Scientist: The target is a type II toxin-antitoxin system death-on-curing family toxin from Eubacteriales.

Target sequence: MIYIDYRGLCDIYNNVVEVSGGGASGVLDEGRIMGILEQVKNDDYYPEIEDKVAYLFFSLNKYHCFQDGNKRIALAASIQFLNLNGYLFILNRFIREMENISIHVASGKVDNFLLKDIIQSIIYEDDFSEELKLQLIDAII

Starting minibinder sequence: DLYEEIAKGLPEDLKEVFFMYLVSALTMIKRKGNFEKAYKIMKLFRELLKEMGVSEENVEKYSKIMEELVNKAIEEYERKKNQ

Modelled complex:
């Protein structure tokens, strides 16, 4: 498993800021970022790729580690982690599905457990199951 | 900024898609020097535009814009490596 280090996340952040037209910039909480990047390596809590991606996306989306662009950074970091580990083949579906879900993660409607199930489906299945669709609808409503 | 000016020419529903693919490609270049994977990401962007029903003319237009930005980043990476 290839992990993103602190320098790697800062490079992603700088690319997001550059592409977004500059915006307000700055790391608000270096210690929290380092904590997230270390915790994602814990196979006892995050044994599979979907567990790790869900944790990474959720944590960077919810915990204001950067002054601006946290949602874009969470998505970009998740994409980079997937690409580093050989999951480029799901990129189109991952971006399409996560664009629709990210606001509900930020608002707290989609928790980390539902997010993991969503990401697992994106990786291993062609479509969301009927059960998963109902869970998502119930969470959003 | 140059990215913001280019983004004004994109439909709103394509802006986020364009940015995410661009950021992904730039990250492969700037951190890894992995030009092959950056080109694969551009190919995937082109395919997604087709899936979204973007006209063939606009698929070519937006793909060319992304290719120009990616090629600029490759040139910058090579320039810094030679310093």
């Amino acid at each position: 498993m290839i992990y993103i280090d602190y320098r790697g996340l800062c490079d992603i952040y700088n690319n997001v800021v550059e592409v977004s037209g500059g915006g307000a910039s700055g790391v608000l909480d270096e210690g929290r970022i380092m904590g997230i990047l270390e915790q994602v390596k814990n196979d006892d809590y995050y044994p599979e790729i979907e567990d790790k991606v869900a944790y990474l996306f959720f944590s960077l989306n919810k915990y204001h580690c950067f002054q601006d662009g946290n949602k874009r950074i969470a998505l970009a970091a998740s994409i980079q982690f997937l690409n580093l580990n050989g999951y480029l083949f799901i990129l189109n579906r991952f971006i399409r599905e996560m664009e629709n879900i990210s606001i509900h993660v930020a608002s707290g409607k989609v928790d980390n457990f539902l997010l993991k199930d969503i990401i697992q489906s994106i990786i291993y299945e062609d479509d969301f199951s009927e059960e998963l669709k109902l869970q998502l609808i119930d969470a959003i409503i | 900024d140059l990215y913001e000016e280019i983004a004004k020419g994109l439909p709103e529903d394509l802006k986020e898609v364009f940015f995410m693919y661009l950021v992904s490609a730039l990250t492969m270049i700037k951190r890894k020097g992995n030009f092959e994977k950056a080109y694969k990401i551009m190919k995937l962007f082109r395919e997604l535009l087709k899936e979204m029903g973007v006209s063939e003319e606009n698929v070519e237009k937006y793909s060319k814009i992304m290719e120009e930005l990616v090629n600029k980043a490759i040139e910058e990476y090579e320039r810094k490596k030679n310093q």

Colleague: Every structure and outcome here is computed, so the rankings reflect predictions rather than measured affinities.

Scientist: What happens on changing methionine 28 to asparagine, in the binder's second helix?

Colleague: Predicted affinity falls sharply. Met28 rests against the target's Asn83, and the variant has no reliable bound position. A shorter, polar side chain probably cannot replace that packing.

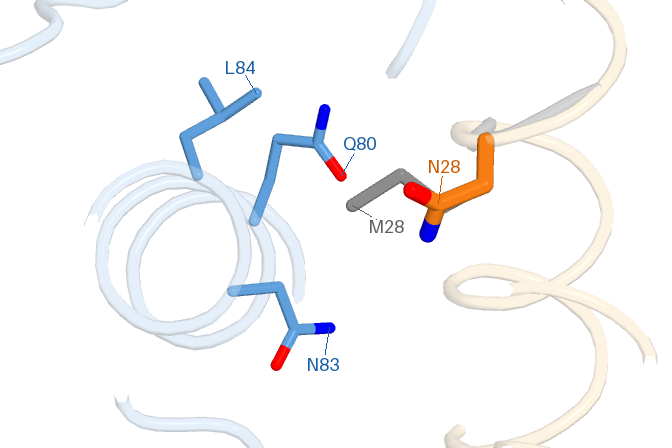
Methionine 28 to asparagine, overlaid on the earlier pose, with the old side chain gray, the new one orange, and target Gln80, Asn83 and Leu84 blue. Throughout, dashed lines are the polar contacts of just the one model drawn; the description keeps to bonds found in a majority of the models.

Scientist: And leucine 44 to proline, in the third helix?

Colleague: Predicted binding is much weaker. Leu44 nestles against target Leu88, Leu91 and Asn92, with a backbone hydrogen bond to Asn92. The variant's contacts are uncertain, but proline likely both shrinks the hydrophobic surface and distorts the helix.

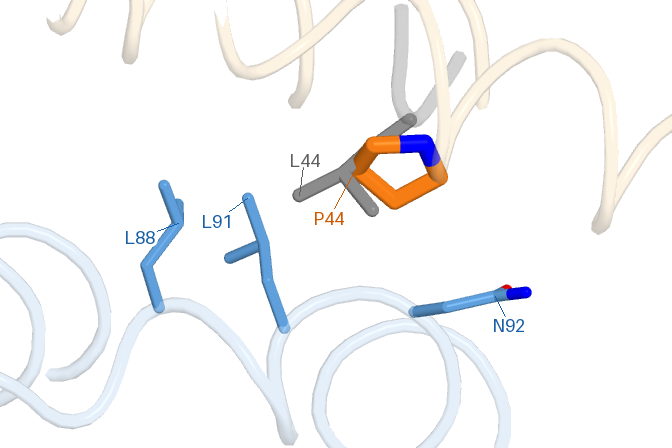
Leucine 44 to proline, with target Leu88, Leu91 and Asn92.

Scientist: How does lysine 30 to glutamine fare, in the second helix?

Colleague: It is far inferior by the score. Lys30 makes a hydrogen bond to target Asn15 and a salt bridge with Glu18. Glutamine can form hydrogen bonds but has no charge, so the salt bridge may matter, though the variant cannot be placed with confidence.

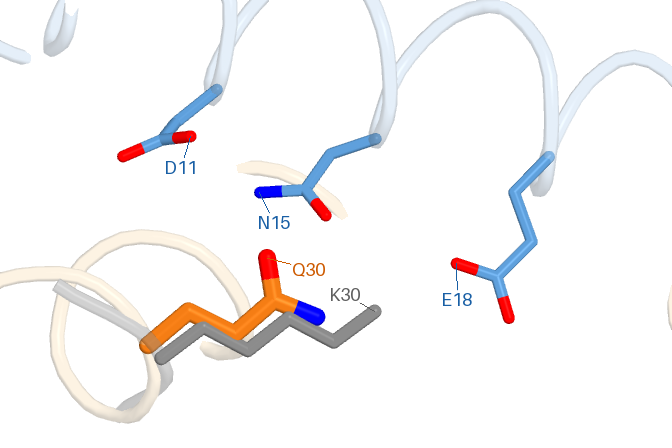
Lysine 30 to glutamine, overlaid on the earlier pose, with target Asp11, Asn15 and Glu18.

Scientist: What about glutamate 4 to threonine, in the first helix?

Colleague: Predicted affinity is about the same. Glu4 only grazes target Gly21, and threonine just brushes Ser20 and Gly21, so neither seems to contribute much. The starting sequence remains the working design.

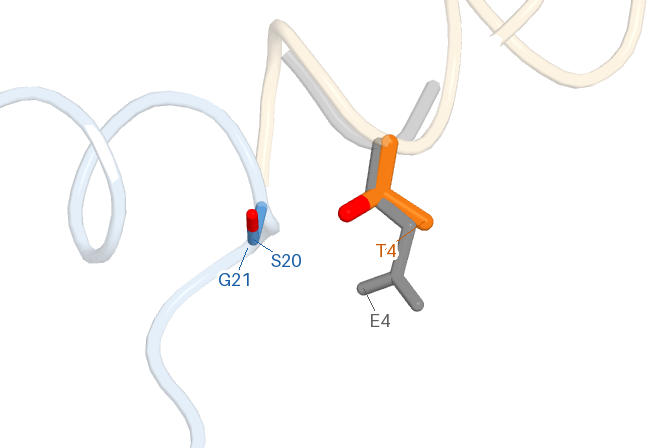
Glutamate 4 to threonine, with target Ser20 and Gly21.

Scientist: Suppose we change phenylalanine 19 to tyrosine, in the second helix.

Colleague: That is predicted to diminish binding greatly. Phe19 lies against target Val19 and Arg72. Tyrosine adds only a hydroxyl, which may lack room or a hydrogen-bonding partner here, but the modelled complex is too uncertain to tell.

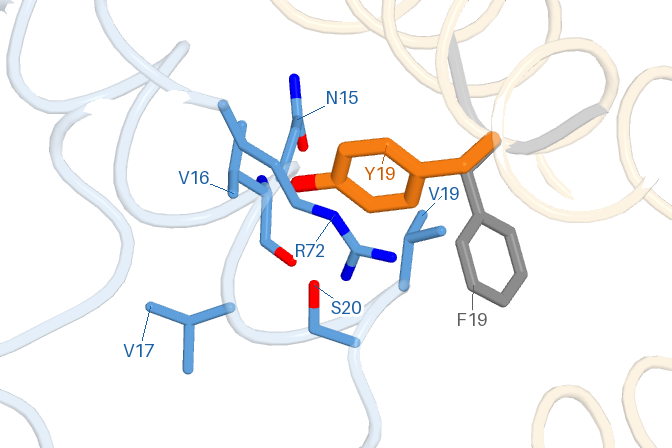
Phenylalanine 19 to tyrosine, overlaid on the earlier pose, with target residues including Val16, Val19 and Arg72.

Scientist: Back at position 30, what does lysine 30 to phenylalanine do?

Colleague: Predicted affinity is lower, and no dependable pose emerges. The ring can reproduce neither the hydrogen bond to target Asn15 nor the salt bridge with Glu18. The contacts don't explain why it costs less than glutamine.

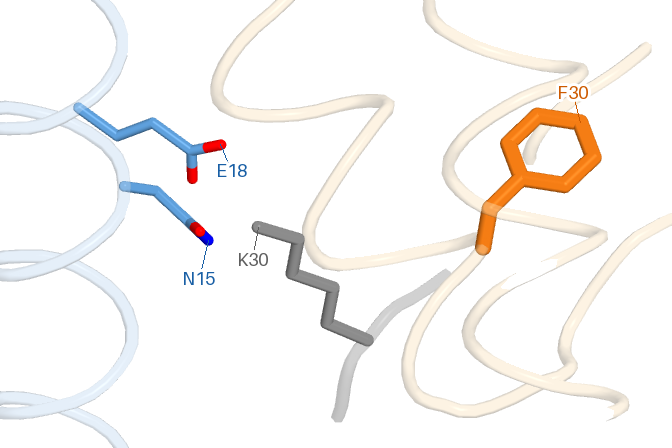
Lysine 30 to phenylalanine, overlaid on the earlier pose, with target Asn15 and Glu18.

Scientist: And methionine 20 to aspartate, also in the second helix?

Colleague: Predicted binding is far weaker. Met20 fits against target Arg72, Leu75 and Ile79. Aspartate's placement is unresolved, but burying a charge beside leucine and isoleucine is probably costly, even with an arginine nearby.

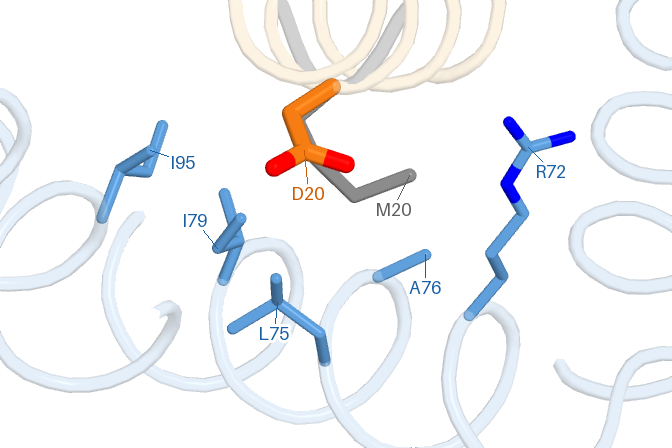
Methionine 20 to aspartate, overlaid on the earlier pose, with target residues including Arg72, Leu75 and Ile79.

Scientist: Next door, how about tyrosine 21 to arginine?

Colleague: Predicted affinity falls steeply. Tyr21 covers target Leu91 and Ile95 and hydrogen bonds to Asn92. The variant has no trustworthy pose, and a flexible, charged side chain is presumably a poor match for that hydrophobic patch.

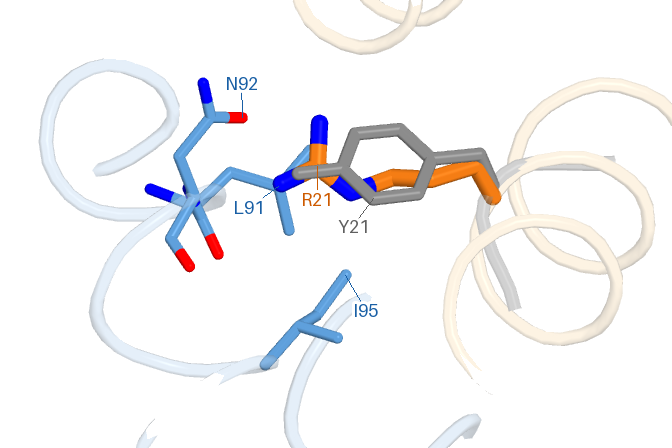
Tyrosine 21 to arginine, overlaid on the earlier pose, with target Leu91, Asn92 and Ile95.

Scientist: What if it is tyrosine 21 to alanine?

Colleague: That design is also far inferior by the score, and its placement is unclear. A methyl group offers little to target Leu91 and Ile95 and cannot hydrogen bond to Asn92. This suggests that losing tyrosine is costly even when no charge is added.

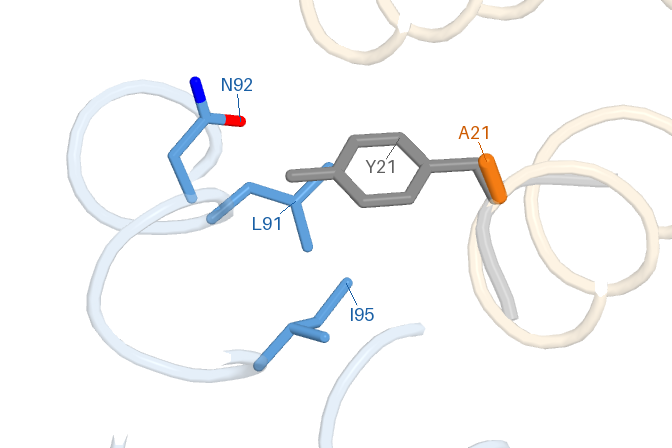
Tyrosine 21 to alanine, overlaid on the earlier pose, with target Leu91, Asn92 and Ile95.

Scientist: Farther along that helix, what comes of arginine 31 to histidine?

Colleague: Predicted affinity is much lower. Arg31 forms a salt bridge with target Asp5 and leans on Gly8, though it lies near the like charge of Arg7. Histidine is shorter and mostly neutral, so it may lose the bridge, but its contacts cannot be assigned reliably.

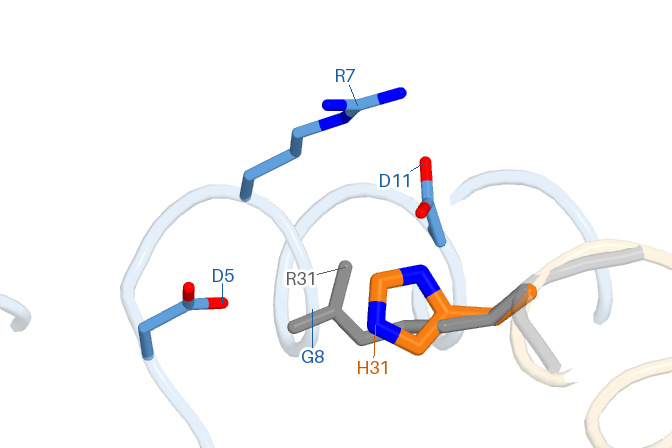
Arginine 31 to histidine, overlaid on the earlier pose, with target Asp5, Arg7, Gly8 and Asp11.

Scientist: And threonine 27 to lysine, one turn back?

Colleague: The substitution is predicted to diminish binding severely. Thr27 hydrogen bonds to target Asn15 and sits against Gln80. A long, charged side chain may not fit where this compact one does, though the variant's geometry is in doubt.

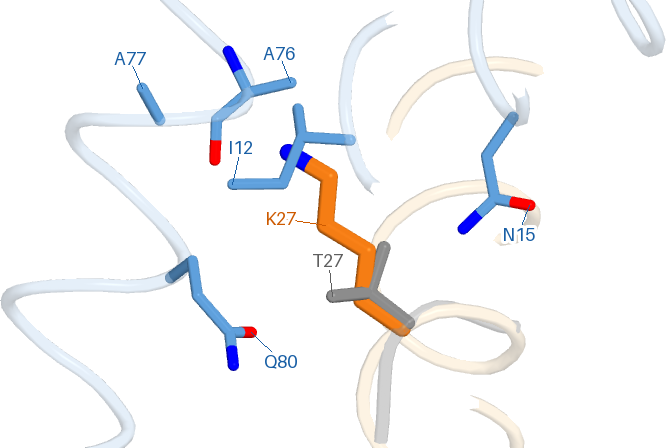
Threonine 27 to lysine, overlaid on the earlier pose, with target residues including Ile12, Asn15 and Gln80.

Scientist: What does isoleucine 65 to aspartate do, in the fourth helix?

Colleague: Predicted affinity rises, and this becomes the working design. Neither residue keeps a steady contact with the target. Elsewhere, binder Phe19 gains packing against target Val16, while binder Tyr3 loses contact with target Glu18 and binder Glu51 loses its salt bridge to target Arg96. The effect may be indirect, as these shifts don't clearly explain it.

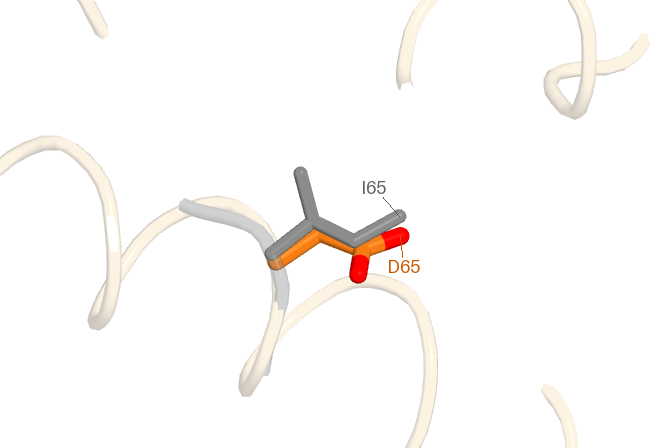
Isoleucine 65 to aspartate, with no target residue close enough to draw.

Scientist: With Asp65 in place, what about valine 17 to lysine, in the second helix?

Colleague: Predicted binding is stronger. Valine hardly reaches target Glu99, whereas the longer, positive lysine forms a salt bridge with it, the likely source of the gain. Binder Met20 also trades target Ile95 for Ala76, and binder Lys30 loses its hydrogen bond to target Asn15. Lys17 joins the working design.

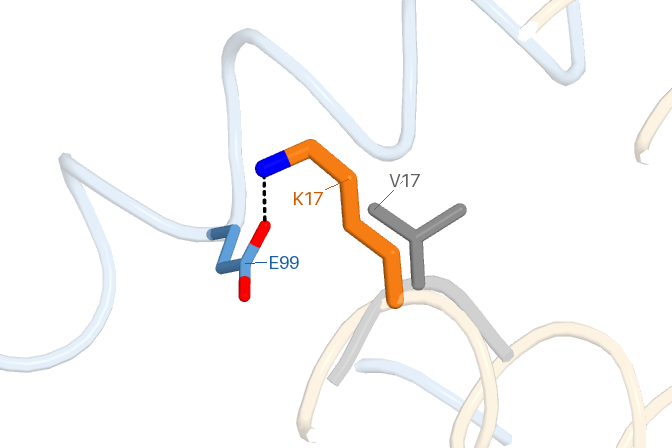
Valine 17 to lysine, with target Glu99.

Scientist: And then lysine 17 to proline?

Colleague: Predicted affinity falls a long way. The salt bridge with target Glu99 gives way to a glancing contact. Proline also lacks the backbone amide hydrogen that helices use, so it may disturb the helix carrying most of the interface. Lys17 stays.

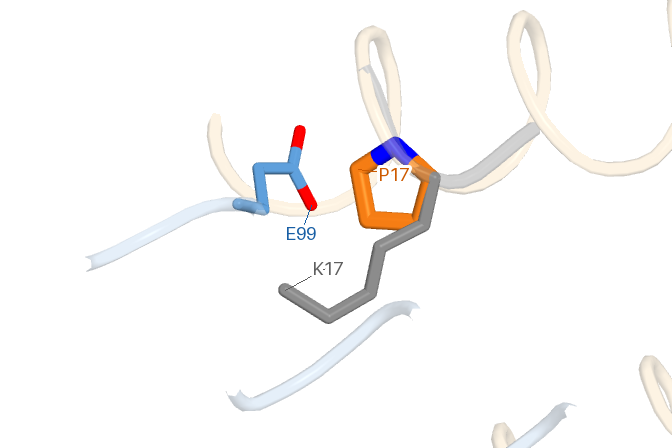
Lysine 17 to proline, with target Glu99.

Scientist: How does tyrosine 21 to aspartate compare with the working design?

Colleague: It is far inferior by the score. Here Tyr21 packs against target Leu91, Asn92 and Ile95 and hydrogen bonds to Asn92, while the variant finds no convincing pose. With positive, small and negative replacements all faring badly, the site appears to favor a large ring with a polar tip.

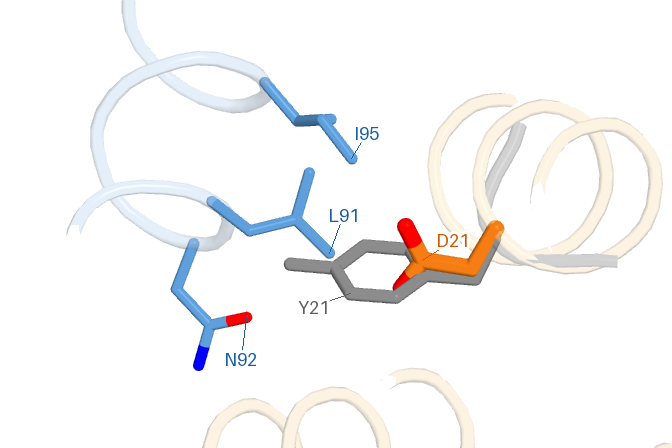
Tyrosine 21 to aspartate, overlaid on the earlier pose, with target Leu91, Asn92 and Ile95.

Scientist: What about the neighboring position, leucine 22 to tyrosine?

Colleague: That is predicted to boost binding greatly. Both side chains lie against target Val19, and binder Leu26 now meets target Asn15. The broader ring may cover the valine better or settle the helix more snugly, although the contacts only partly explain so large a gain. Tyr22 is carried forward.

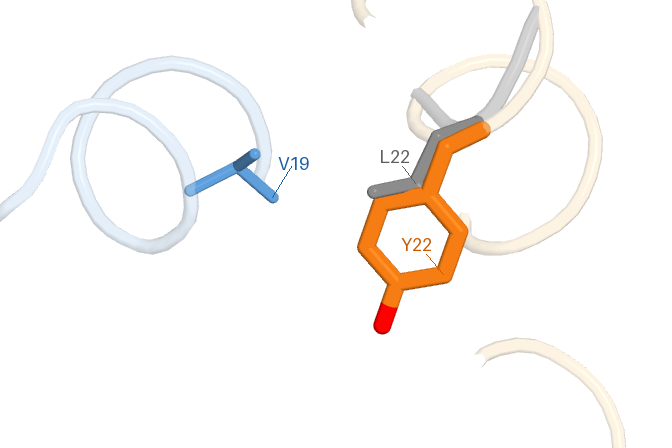
Leucine 22 to tyrosine, with target Val19.

Scientist: On that design, what happens with lysine 30 to arginine?

Colleague: Predicted affinity is essentially unchanged. Arginine keeps the salt bridge with target Glu18 and restores the hydrogen bond to Asn15. Binder Arg31 also gains packing against target Gly8 and a salt bridge with Asp11, yet these additions bring no clear benefit. Given the glutamine and phenylalanine results, positive charge seems to be what counts at position 30. The working design keeps lysine.

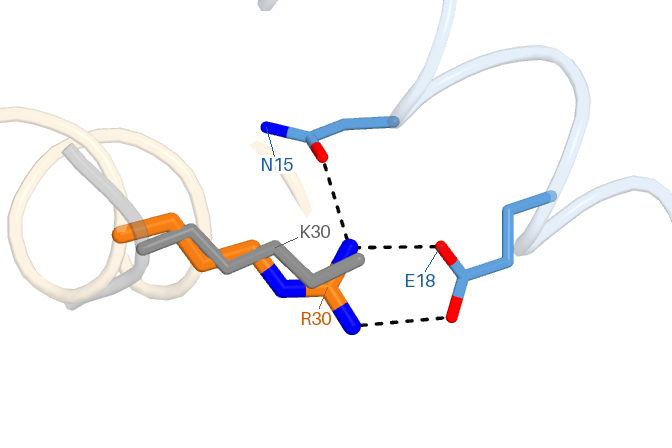
Lysine 30 to arginine, with target Asn15 and Glu18.

Scientist: And phenylalanine 19 to isoleucine?

Colleague: Predicted binding is much weaker. Phe19 spans target Val16, Val19 and Arg72, while isoleucine reaches only Val19. New contacts from binder Val23 to target Asn15, and from binder Arg31 to target Gly8 and Asp11, do not compensate. Together with the tyrosine result, this suggests a need for both the reach of a ring and a nonpolar tip.

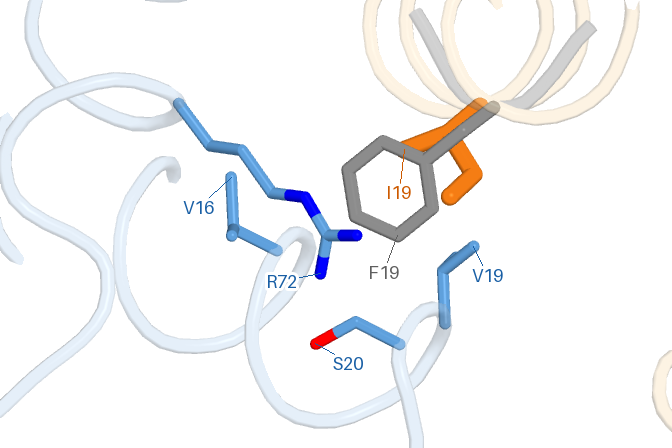
Phenylalanine 19 to isoleucine, with target Val16, Val19, Ser20 and Arg72.

Scientist: Which design ranks highest overall?

Colleague: The one combining isoleucine 65 to aspartate, valine 17 to lysine and leucine 22 to tyrosine. Its predicted affinity is far higher than the starting design's, and its interface is modelled with confidence.

Its sequence is: DLYEEIAKGLPEDLKEKFFMYYVSALTMIKRKGNFEKAYKIMKLFRELLKEMGVSEENVEKYSKDMEELVNKAIEEYERKKNQ

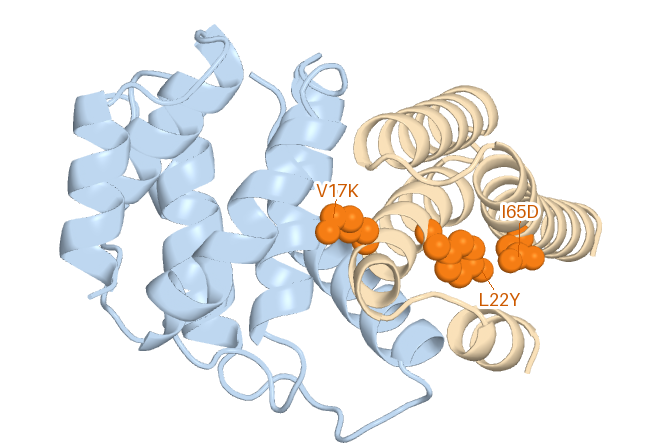
The whole final complex, with the target pale blue, the binder pale orange, and the side chains that differ from the start as orange spheres.

Scientist: So what does this target want from a binder?

Colleague: The predictions favor a second helix with a largely hydrophobic face. That means phenylalanine at 19 against target Val16, Val19 and Arg72, methionine at 20 against Arg72, Leu75 and Ala76, and methionine at 28 against Asn83. Tyrosine suits position 21, where it covers target Leu91 and Ile95 and hydrogen bonds to Asn92, and position 22, over Val19. From the third helix, leucine at 44 meets target Leu88, Leu91 and Asn92.

Around that face, they favor positive side chains at 17 and 30, opposite target Glu99 and Glu18, and a compact, polar threonine at 27 by target Asn15. Binder Arg31 and Asp65 are preferred over the alternatives tried, although neither has a steady contact in the final interface. The predictions argue against proline in the contacting helices, short polar or charged residues at the packing positions, lysine at 27, and even a modest change to Phe19.